Engineer: The target is a bacterial BrnT family toxin: MARARFEWDSKKDEGNPEKHGVSFARAQFAFADPHRVIAEDIQHSSDERRHYCFGWVDGGILTVRFTFRNDVIRIFGAGYWRKGRRIYERENKIHRRASRRPQGYS

The starting binder is a nanobody: QWQLVESGGGLVQAGGSLRLSCTASGFTSSIFLTGWYRQTAGNEREWVAFILSSGLRDYADSVKGRFTISRDNAKNTVYLQMNSLKPEDTAVYYCATTSIWHRGYDSWGQGTPVTVSS

In silico complex, binder last:
């Protein structure tokens, strides 16, 4: 049923919690947010297409950097960045002061 | 286009168990998330559980410890094992799938009714 796989470099993942407060394993939850926003990173997609997923994880809007090829989602970065939160809220029409989290993982 | 078929619903006494199935047919490329939802008359659909392609899964608080989501990729099927059923679990149960590129869910089944009698 679920055919796409998640992969990442274990050494990059090991450092990500210290720097950004989230593991790549936890970053998978952003893709389960039904209000998630996917955008292409045009600036860095010259040789390989790179994307962002903005989604709700652990009480905040997480930015996940990934590539997608041959049904593989490869995560290479994740962090709680203001620009990603702003894009998510804009695309979901959420007001900043009254931001409403999507219910559960729906 | 994908099609989803739910099955396994029915009438069961409180405390009983049912196993729901969600089978996908058609071209299922890029499916990475399957979820179960339920709906009672006059209400919005309520999320129940999801499973990612990695095997990562989670549950609504109201069903945690009683329901288990699992998958069989060889059969293109996701299951919802529902134990210790309560009358409050009475609903039409829907499965849904999505590709990475869409917000929300791309496909929904037609639903399988579950009735839990007291």
């Amino acid at each position: 049923m679920a055919r796409a796989r998640f992969e990442w470099d274990s050494k990059k993942d090991e450092g990500n919690p210290e720097k950004h407060g989230v593991s790549f394993a936890r970053a998978q939850f952003a893709f389960a947010d039904p209000h998630r926003v996917i955008a292409e990173d045009i600036q860095h997609s010259s040789d390989e297409r790179r994307h962002y997923c903005f989604g709700w994880v652990d009480g905040g809007i997480l930015t996940v950097r990934f590539t997608f090829r041959n049904d593989v989602i490869r995560i290479f970065g994740a962090g709680y960045w203001r620009k990603g939160r702003r894009i998510y809220e804009r695309e979901n029409k959420i007001h900043r002061r009254a931001s409403r989290r999507p219910q559960g993982y729906s | 286009q994908w099609q989803l078929v739910e099955s396994g619903g029915g009438l069961v006494q409180a405390g009983g168990s049912l196993r729901l199935s969600c089978t996908a047919s058609g071209f299922t490329s890029s499916i990475f998330l399957t979820g179960w939802y339920r709906q009672t008359a006059g209400n919005e659909r309520e999320w129940v559980a999801f499973i990612l392609s990695s095997g990562l899964r989670d549950y609504a608080d109201s069903v945690k410890g009683r329901f288990t989501i699992s998958r069989d990729n060889a059969k293109n099927t996701v299951y919802l094992q529902m134990n210790s059923l309560k009358p409050e679990d009475t609903a039409v149960y829907y499965c849904a799938t999505t590709s990475i590129w869409h917000r929300g869910y791309d496909s929904w089944g037609q639903g399988t009714p579950v009735t839990v009698s007291s």

How does it sit?

Analyst: All structures and outcomes here are model predictions, not experimental results. Numbering is sequential along each chain, with no antibody scheme. CDR1 pairs with the backbone of the target's N-terminus, CDR2 lies against target Gln28, Phe29 and Ala32, and CDR3 covers a hydrophobic patch including target Phe31, Phe66, Phe68 and Ile73.

Engineer: In CDR3, Gly104 shares a backbone hydrogen bond with target Pro34. Any binding penalty from G104S?

Analyst: None predicted, and no bonus either, so the parent sequence stays. Serine only grazes Pro34, suggesting that bond is dispensable.

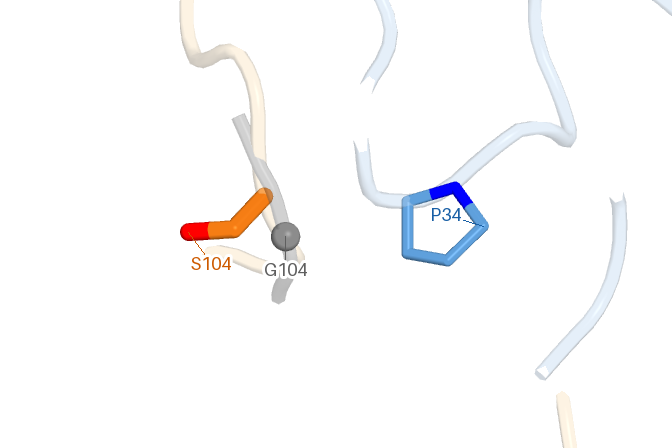
G104S beside target Pro34, with the old side chain gray, the new one orange and target residues blue. In every panel, a dashed line is a polar contact in that particular model; the description keeps to bonds found in a majority of the models.

Engineer: CDR2's Leu56 rests on target Gln28 and Phe29, and CDR3's His102 backbone bonds to target Arg36. Is the L56K/H102Y variant worth synthesizing for tighter binding?

Analyst: No, it is predicted to bind far worse. No reliable pose emerges. Lysine may suit that aromatic surface poorly, but either mutation could be responsible.

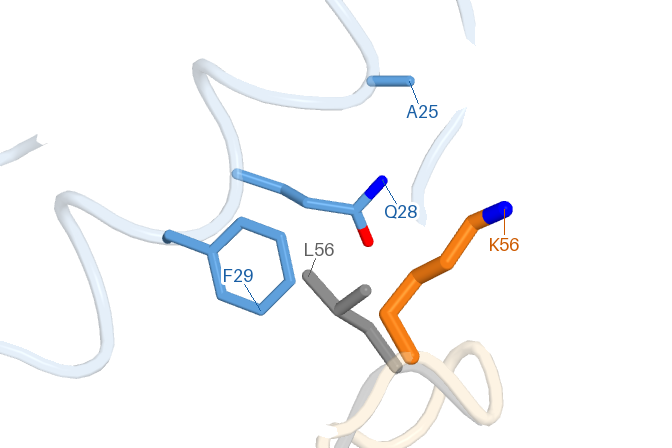
L56K near target Ala25, Gln28 and Phe29.

Engineer: CDR1's Ser29 brushes target Arg3. Can S29T, with L56F at that same leucine, be regarded as beneficial?

Analyst: No, the pair is predicted to be detrimental. Threonine skims target Asp71, and phenylalanine keeps the leucine's partners, so the contacts don't explain the decline.

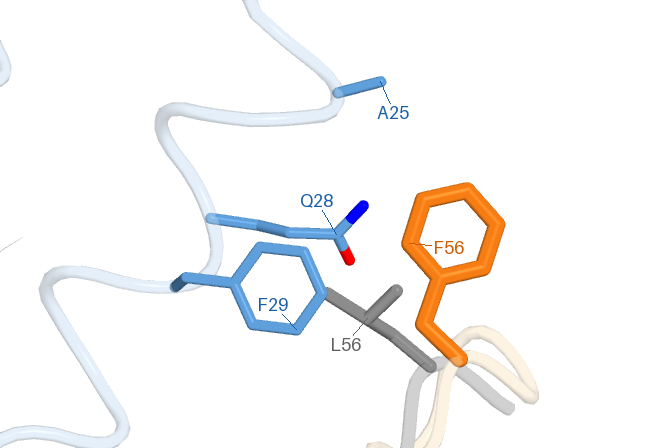
L56F near target Ala25, Gln28 and Phe29.

Engineer: CDR1's Leu33 touches target Ala32, and CDR3's Ser99 backbone bonds to target Arg36. Does L33F with S99D improve binding?

Analyst: No, it makes predicted binding worse. Both contacts survive. Added bulk or charge might be the cost, but this candidate cannot separate them.

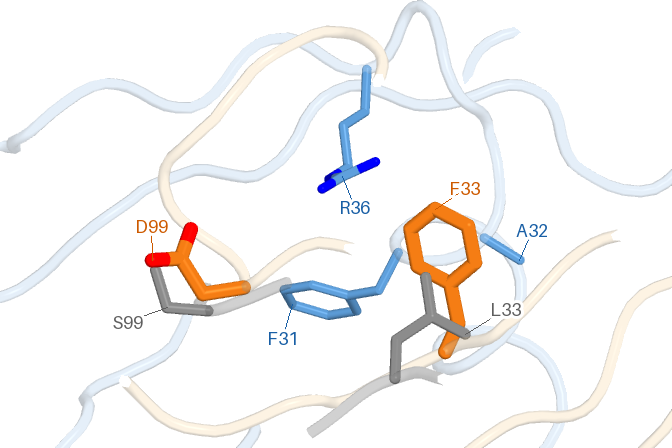
L33F and S99D with target Phe31, Ala32 and Arg36.

Engineer: CDR3's Ile100 sits in the hydrophobic patch, while binder Gly104 bonds to target Pro34. Any penalty from I100Y with G104N?

Analyst: Yes, a large predicted penalty. The binder cannot be placed with confidence. Either larger side chain could crowd the loop.

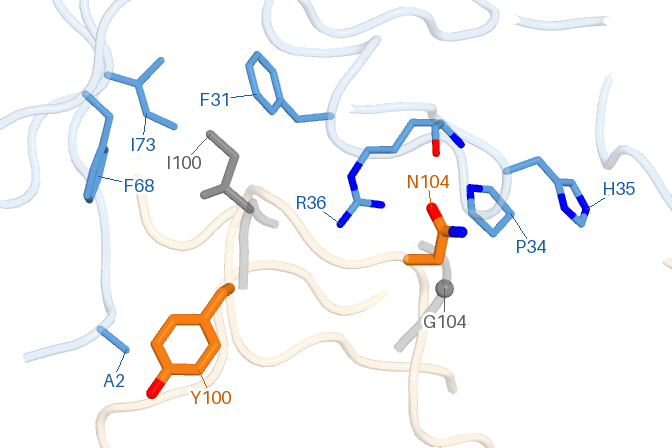
I100Y and G104N among target Phe31, Pro34, Arg36, Phe68 and Ile73.

Engineer: CDR1's Ile31 touches target Ala2 and pairs with the backbone of Arg3 and Ala4. CDR3's Trp101 lies against target Ile38, His51, Phe66 and Phe68. Is I31V/W101S worth making for tighter binding?

Analyst: Probably not; predicted binding looks unchanged. Valine preserves the isoleucine's contacts, but serine only grazes Ile38, and CDR3 loses hydrogen bonds to target Arg36 and Glu91. Binder Thr34 picks up target Met1, which hardly explains why those losses are tolerated.

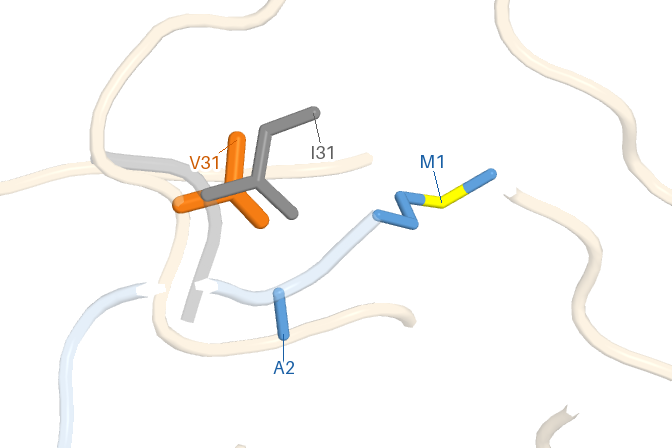
I31V beside target Met1 and Ala2.

Engineer: Back to binder Ser99, on target Arg36, and binder Ile100, in the patch. Can S99E with I100H be considered beneficial?

Analyst: No, it is predicted to be inconsequential. The pose shifts and glutamate finds no steady partner. The backbones of binder His100 and Trp101 bond to Arg36, and Trp101 reaches target Ile73, perhaps offsetting the lost packing.

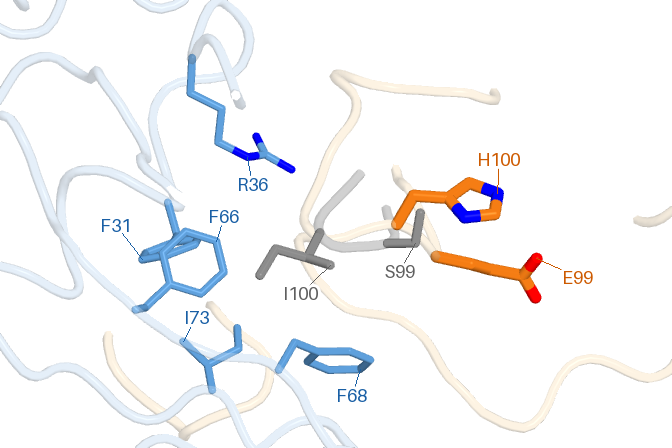
I100H and S99E with target Phe31, Arg36, Phe66, Phe68 and Ile73.

Engineer: Does I100E alone, replacing that patch-bound isoleucine, improve binding?

Analyst: No, modelled binding worsens. Glutamate merely brushes target Arg36, and the binder moves, bringing its Arg71 near the like-charged target Arg3. The patch probably disfavors a buried carboxylate.

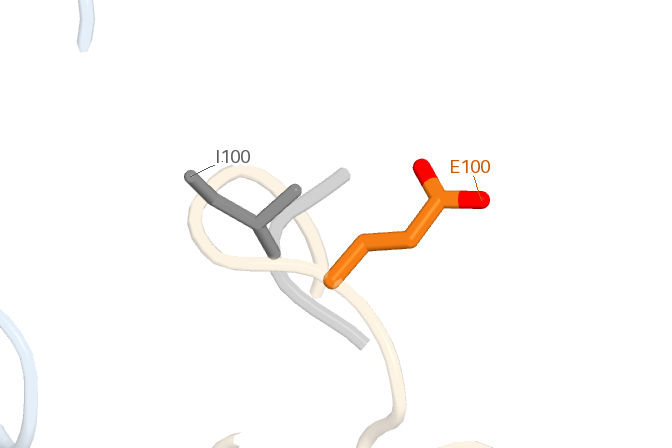
I100E, with the old binder laid onto the new pose and no target residue close enough to draw.

Engineer: CDR1's Phe32 nestles among target Phe6, Phe31, Arg36 and Ile73. CDR3's Tyr105 skims the target's Pro34 and Tyr105. Any penalty from F32K with Y105F?

Analyst: Yes, a severe one is predicted, with no dependable pose. Placing lysine in a largely hydrophobic site beside an arginine is the likelier cause, though it isn't isolated.

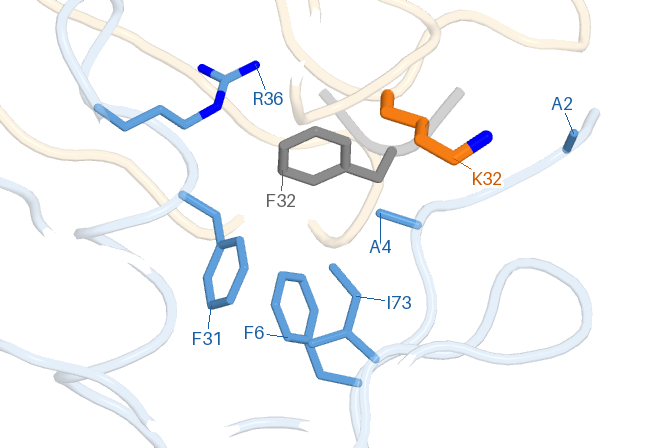
F32K among target Phe6, Phe31, Arg36 and Ile73.

Engineer: CDR1's Ser30 lightly contacts target Phe68 and Asp71. Is S30D worth synthesizing if my goal is tighter binding?

Analyst: Yes, likely worth it on the predictions, and it joins the parent sequence. Aspartate settles against Phe68, binder Ser29 pairs with target Ala4's backbone, and framework Trp2 and Leu4 reach target Met1. The gain may come from reseating CDR1, since no salt bridge appears.

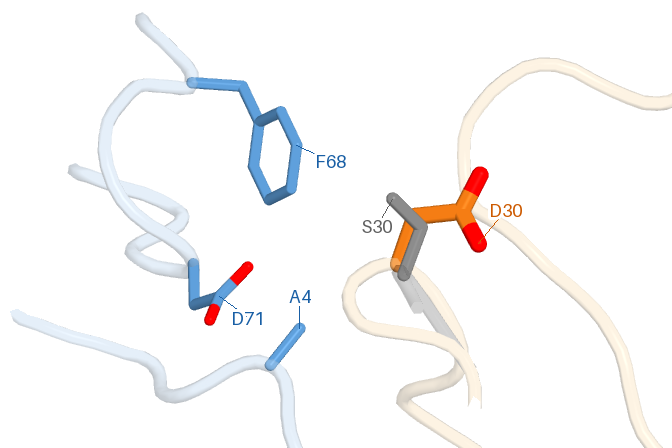
S30D near target Ala4, Phe68 and Asp71.

Engineer: CDR2's Ser53 bonds to target Ala4's backbone, and binder Gly104 to target Pro34's. Can S53L with G104P be regarded as beneficial?

Analyst: No, it is predicted to be strongly detrimental. Leucine meets target Ala2 and Arg3, and proline meets Pro34, but both hydrogen bonds vanish and the shifted framework loses packing against target Met1. Leucine lacks the hydroxyl and proline the backbone NH, so either may contribute.

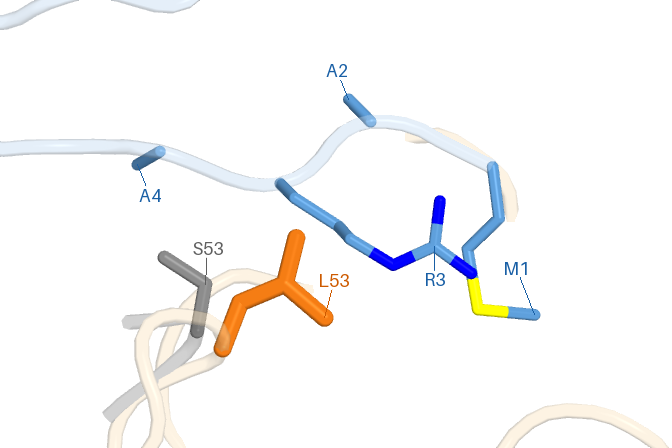
S53L near target Met1 through Ala4, with the old binder laid onto the new pose.

Engineer: Binder Ile100 now contacts target Phe31, Phe66 and Ile73, and binder His102 still bonds to target Arg36. Does I100L with H102F improve binding?

Analyst: Yes, in the prediction, and both enter the parent sequence. Leucine contacts target Phe31, Ile38, Phe68 and Ile73, and both new residues bond to Arg36 through their backbones. The pose shifts, trading framework contacts with target Met1 for new packing by binder Phe32, Leu33 and Leu52. Leucine's shape may fit better, but credit belongs to the pair.

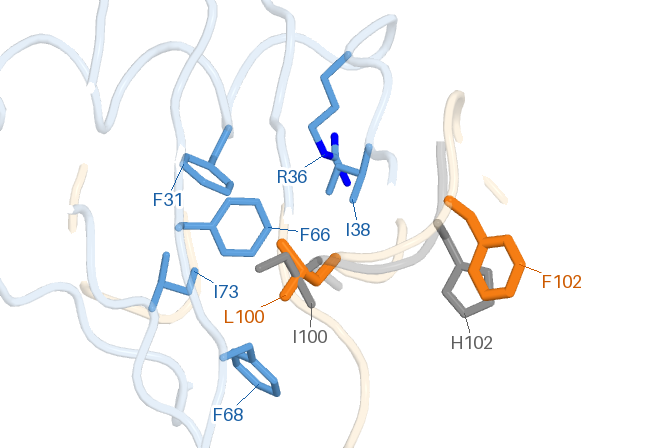
I100L and H102F with target Phe31, Arg36, Ile38, Phe66, Phe68 and Ile73.

Engineer: CDR3's Arg103 lies along target His35, Arg36 and Glu91, forming a salt bridge and a hydrogen bond with Glu91. Binder Ser99 retains its Arg36 bond. Any penalty from S99G with R103Q?

Analyst: None; it's a predicted bonus, and both are carried forward. Glycine keeps the backbone bond. Glutamine rests on His35 and hydrogen-bonds to its backbone and to target Asn92. Those bonds, or glycine's flexibility, may outweigh the lost salt bridge.

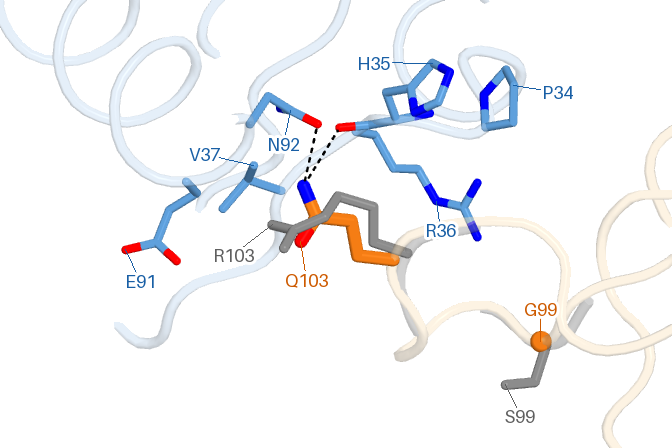
R103Q and S99G near target His35, Arg36, Glu91 and Asn92.

Engineer: Binder Tyr105 now leans on target Pro34. Is Y105W worth synthesizing for tighter binding?

Analyst: Probably not; computed binding looks unchanged, so tyrosine stays. Tryptophan covers the same proline, and its larger ring seems to add little.

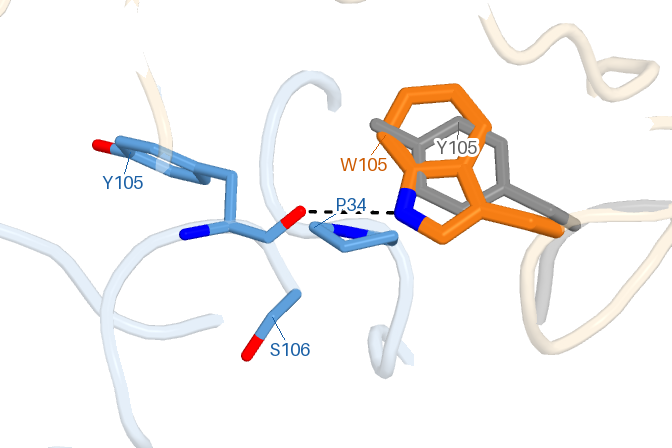
Y105W beside the target's Pro34, Tyr105 and Ser106.

Engineer: CDR2's Asp58 touches target Phe29. Can D58R be regarded as beneficial for engaging the target?

Analyst: No, it is predicted to be highly detrimental. Arginine still touches Phe29 but approaches target Arg26. Repulsion plausibly drives the accompanying shift, in which binder Phe32, Leu33 and Phe50 lose contacts.

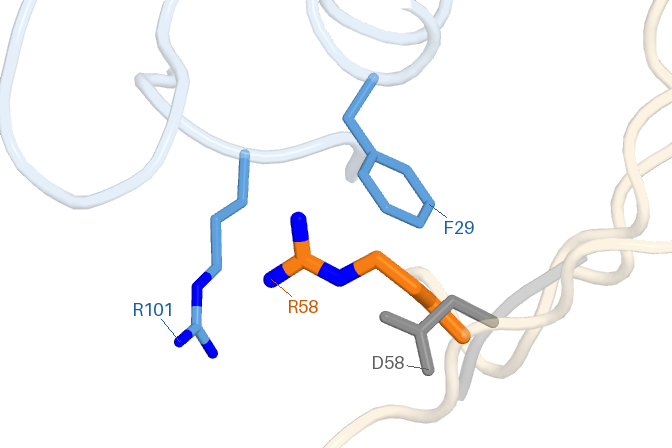
D58R with target Phe29 and Arg101.

Engineer: Binder Leu56 rests on target Gln28 and Phe29. Binder Leu100 contacts target Phe31, Phe68 and Ile73 and bonds to Arg36. Does L56P with L100N improve binding?

Analyst: No, predicted binding is far worse, and no trustworthy pose remains. Proline may distort CDR2, and asparagine may forfeit hydrophobic packing.

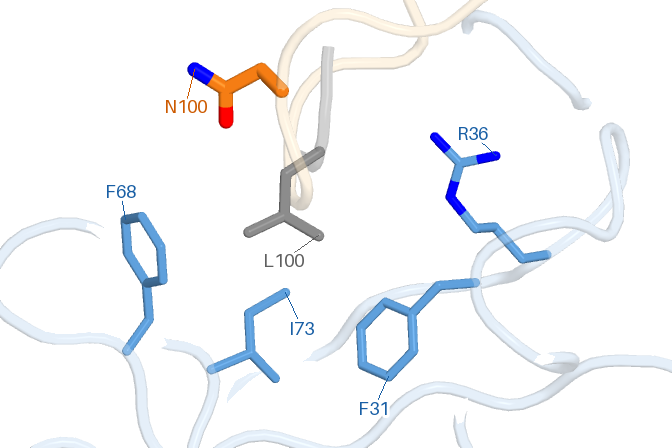
L100N among target Phe31, Arg36, Phe68 and Ile73.

Engineer: Which candidate ranks best overall?

Analyst: The one carrying S30D, S99G, I100L, H102F and R103Q, predicted to be far better than the start, with a confidently modelled interface: QWQLVESGGGLVQAGGSLRLSCTASGFTSDIFLTGWYRQTAGNEREWVAFILSSGLRDYADSVKGRFTISRDNAKNTVYLQMNSLKPEDTAVYYCATTGLWFQGYDSWGQGTPVTVSS

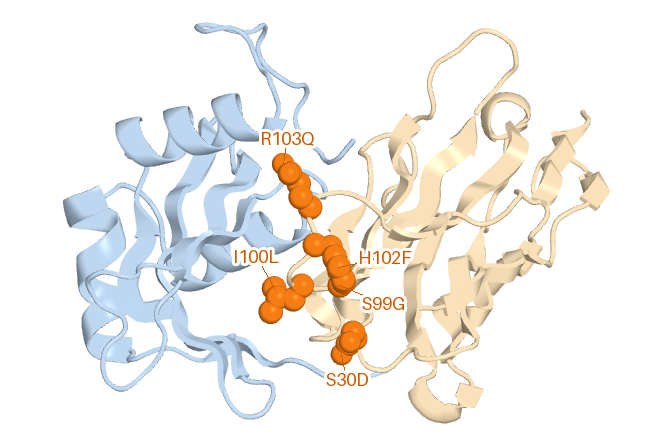
The final complex, with the target pale blue, the binder pale orange and side chains differing from the start as orange spheres.

Engineer: What does this target want from a binder?

Analyst: The predictions favor hydrophobic side chains around target Phe31, supplied by binder Phe32, Leu52 and Leu100, with binder Phe50 and Leu56 covering target Phe29. Binder Trp101 extends the packing, though it appears replaceable. Hydrogen bonds tie binder Ser53 and Ser54 to target Ala4, and the CDR3 backbone to target Pro34 and Arg36.

On the binder, they also favor aspartate at 30, leucine at 100 together with phenylalanine at 102, and glycine at 99 together with neutral, polar glutamine at 103. They disfavor arginine at 58 and glutamate at 100. Lysine at 32, replacements for Leu56, and proline or asparagine at 104 also look risky, although that evidence comes only from paired mutations.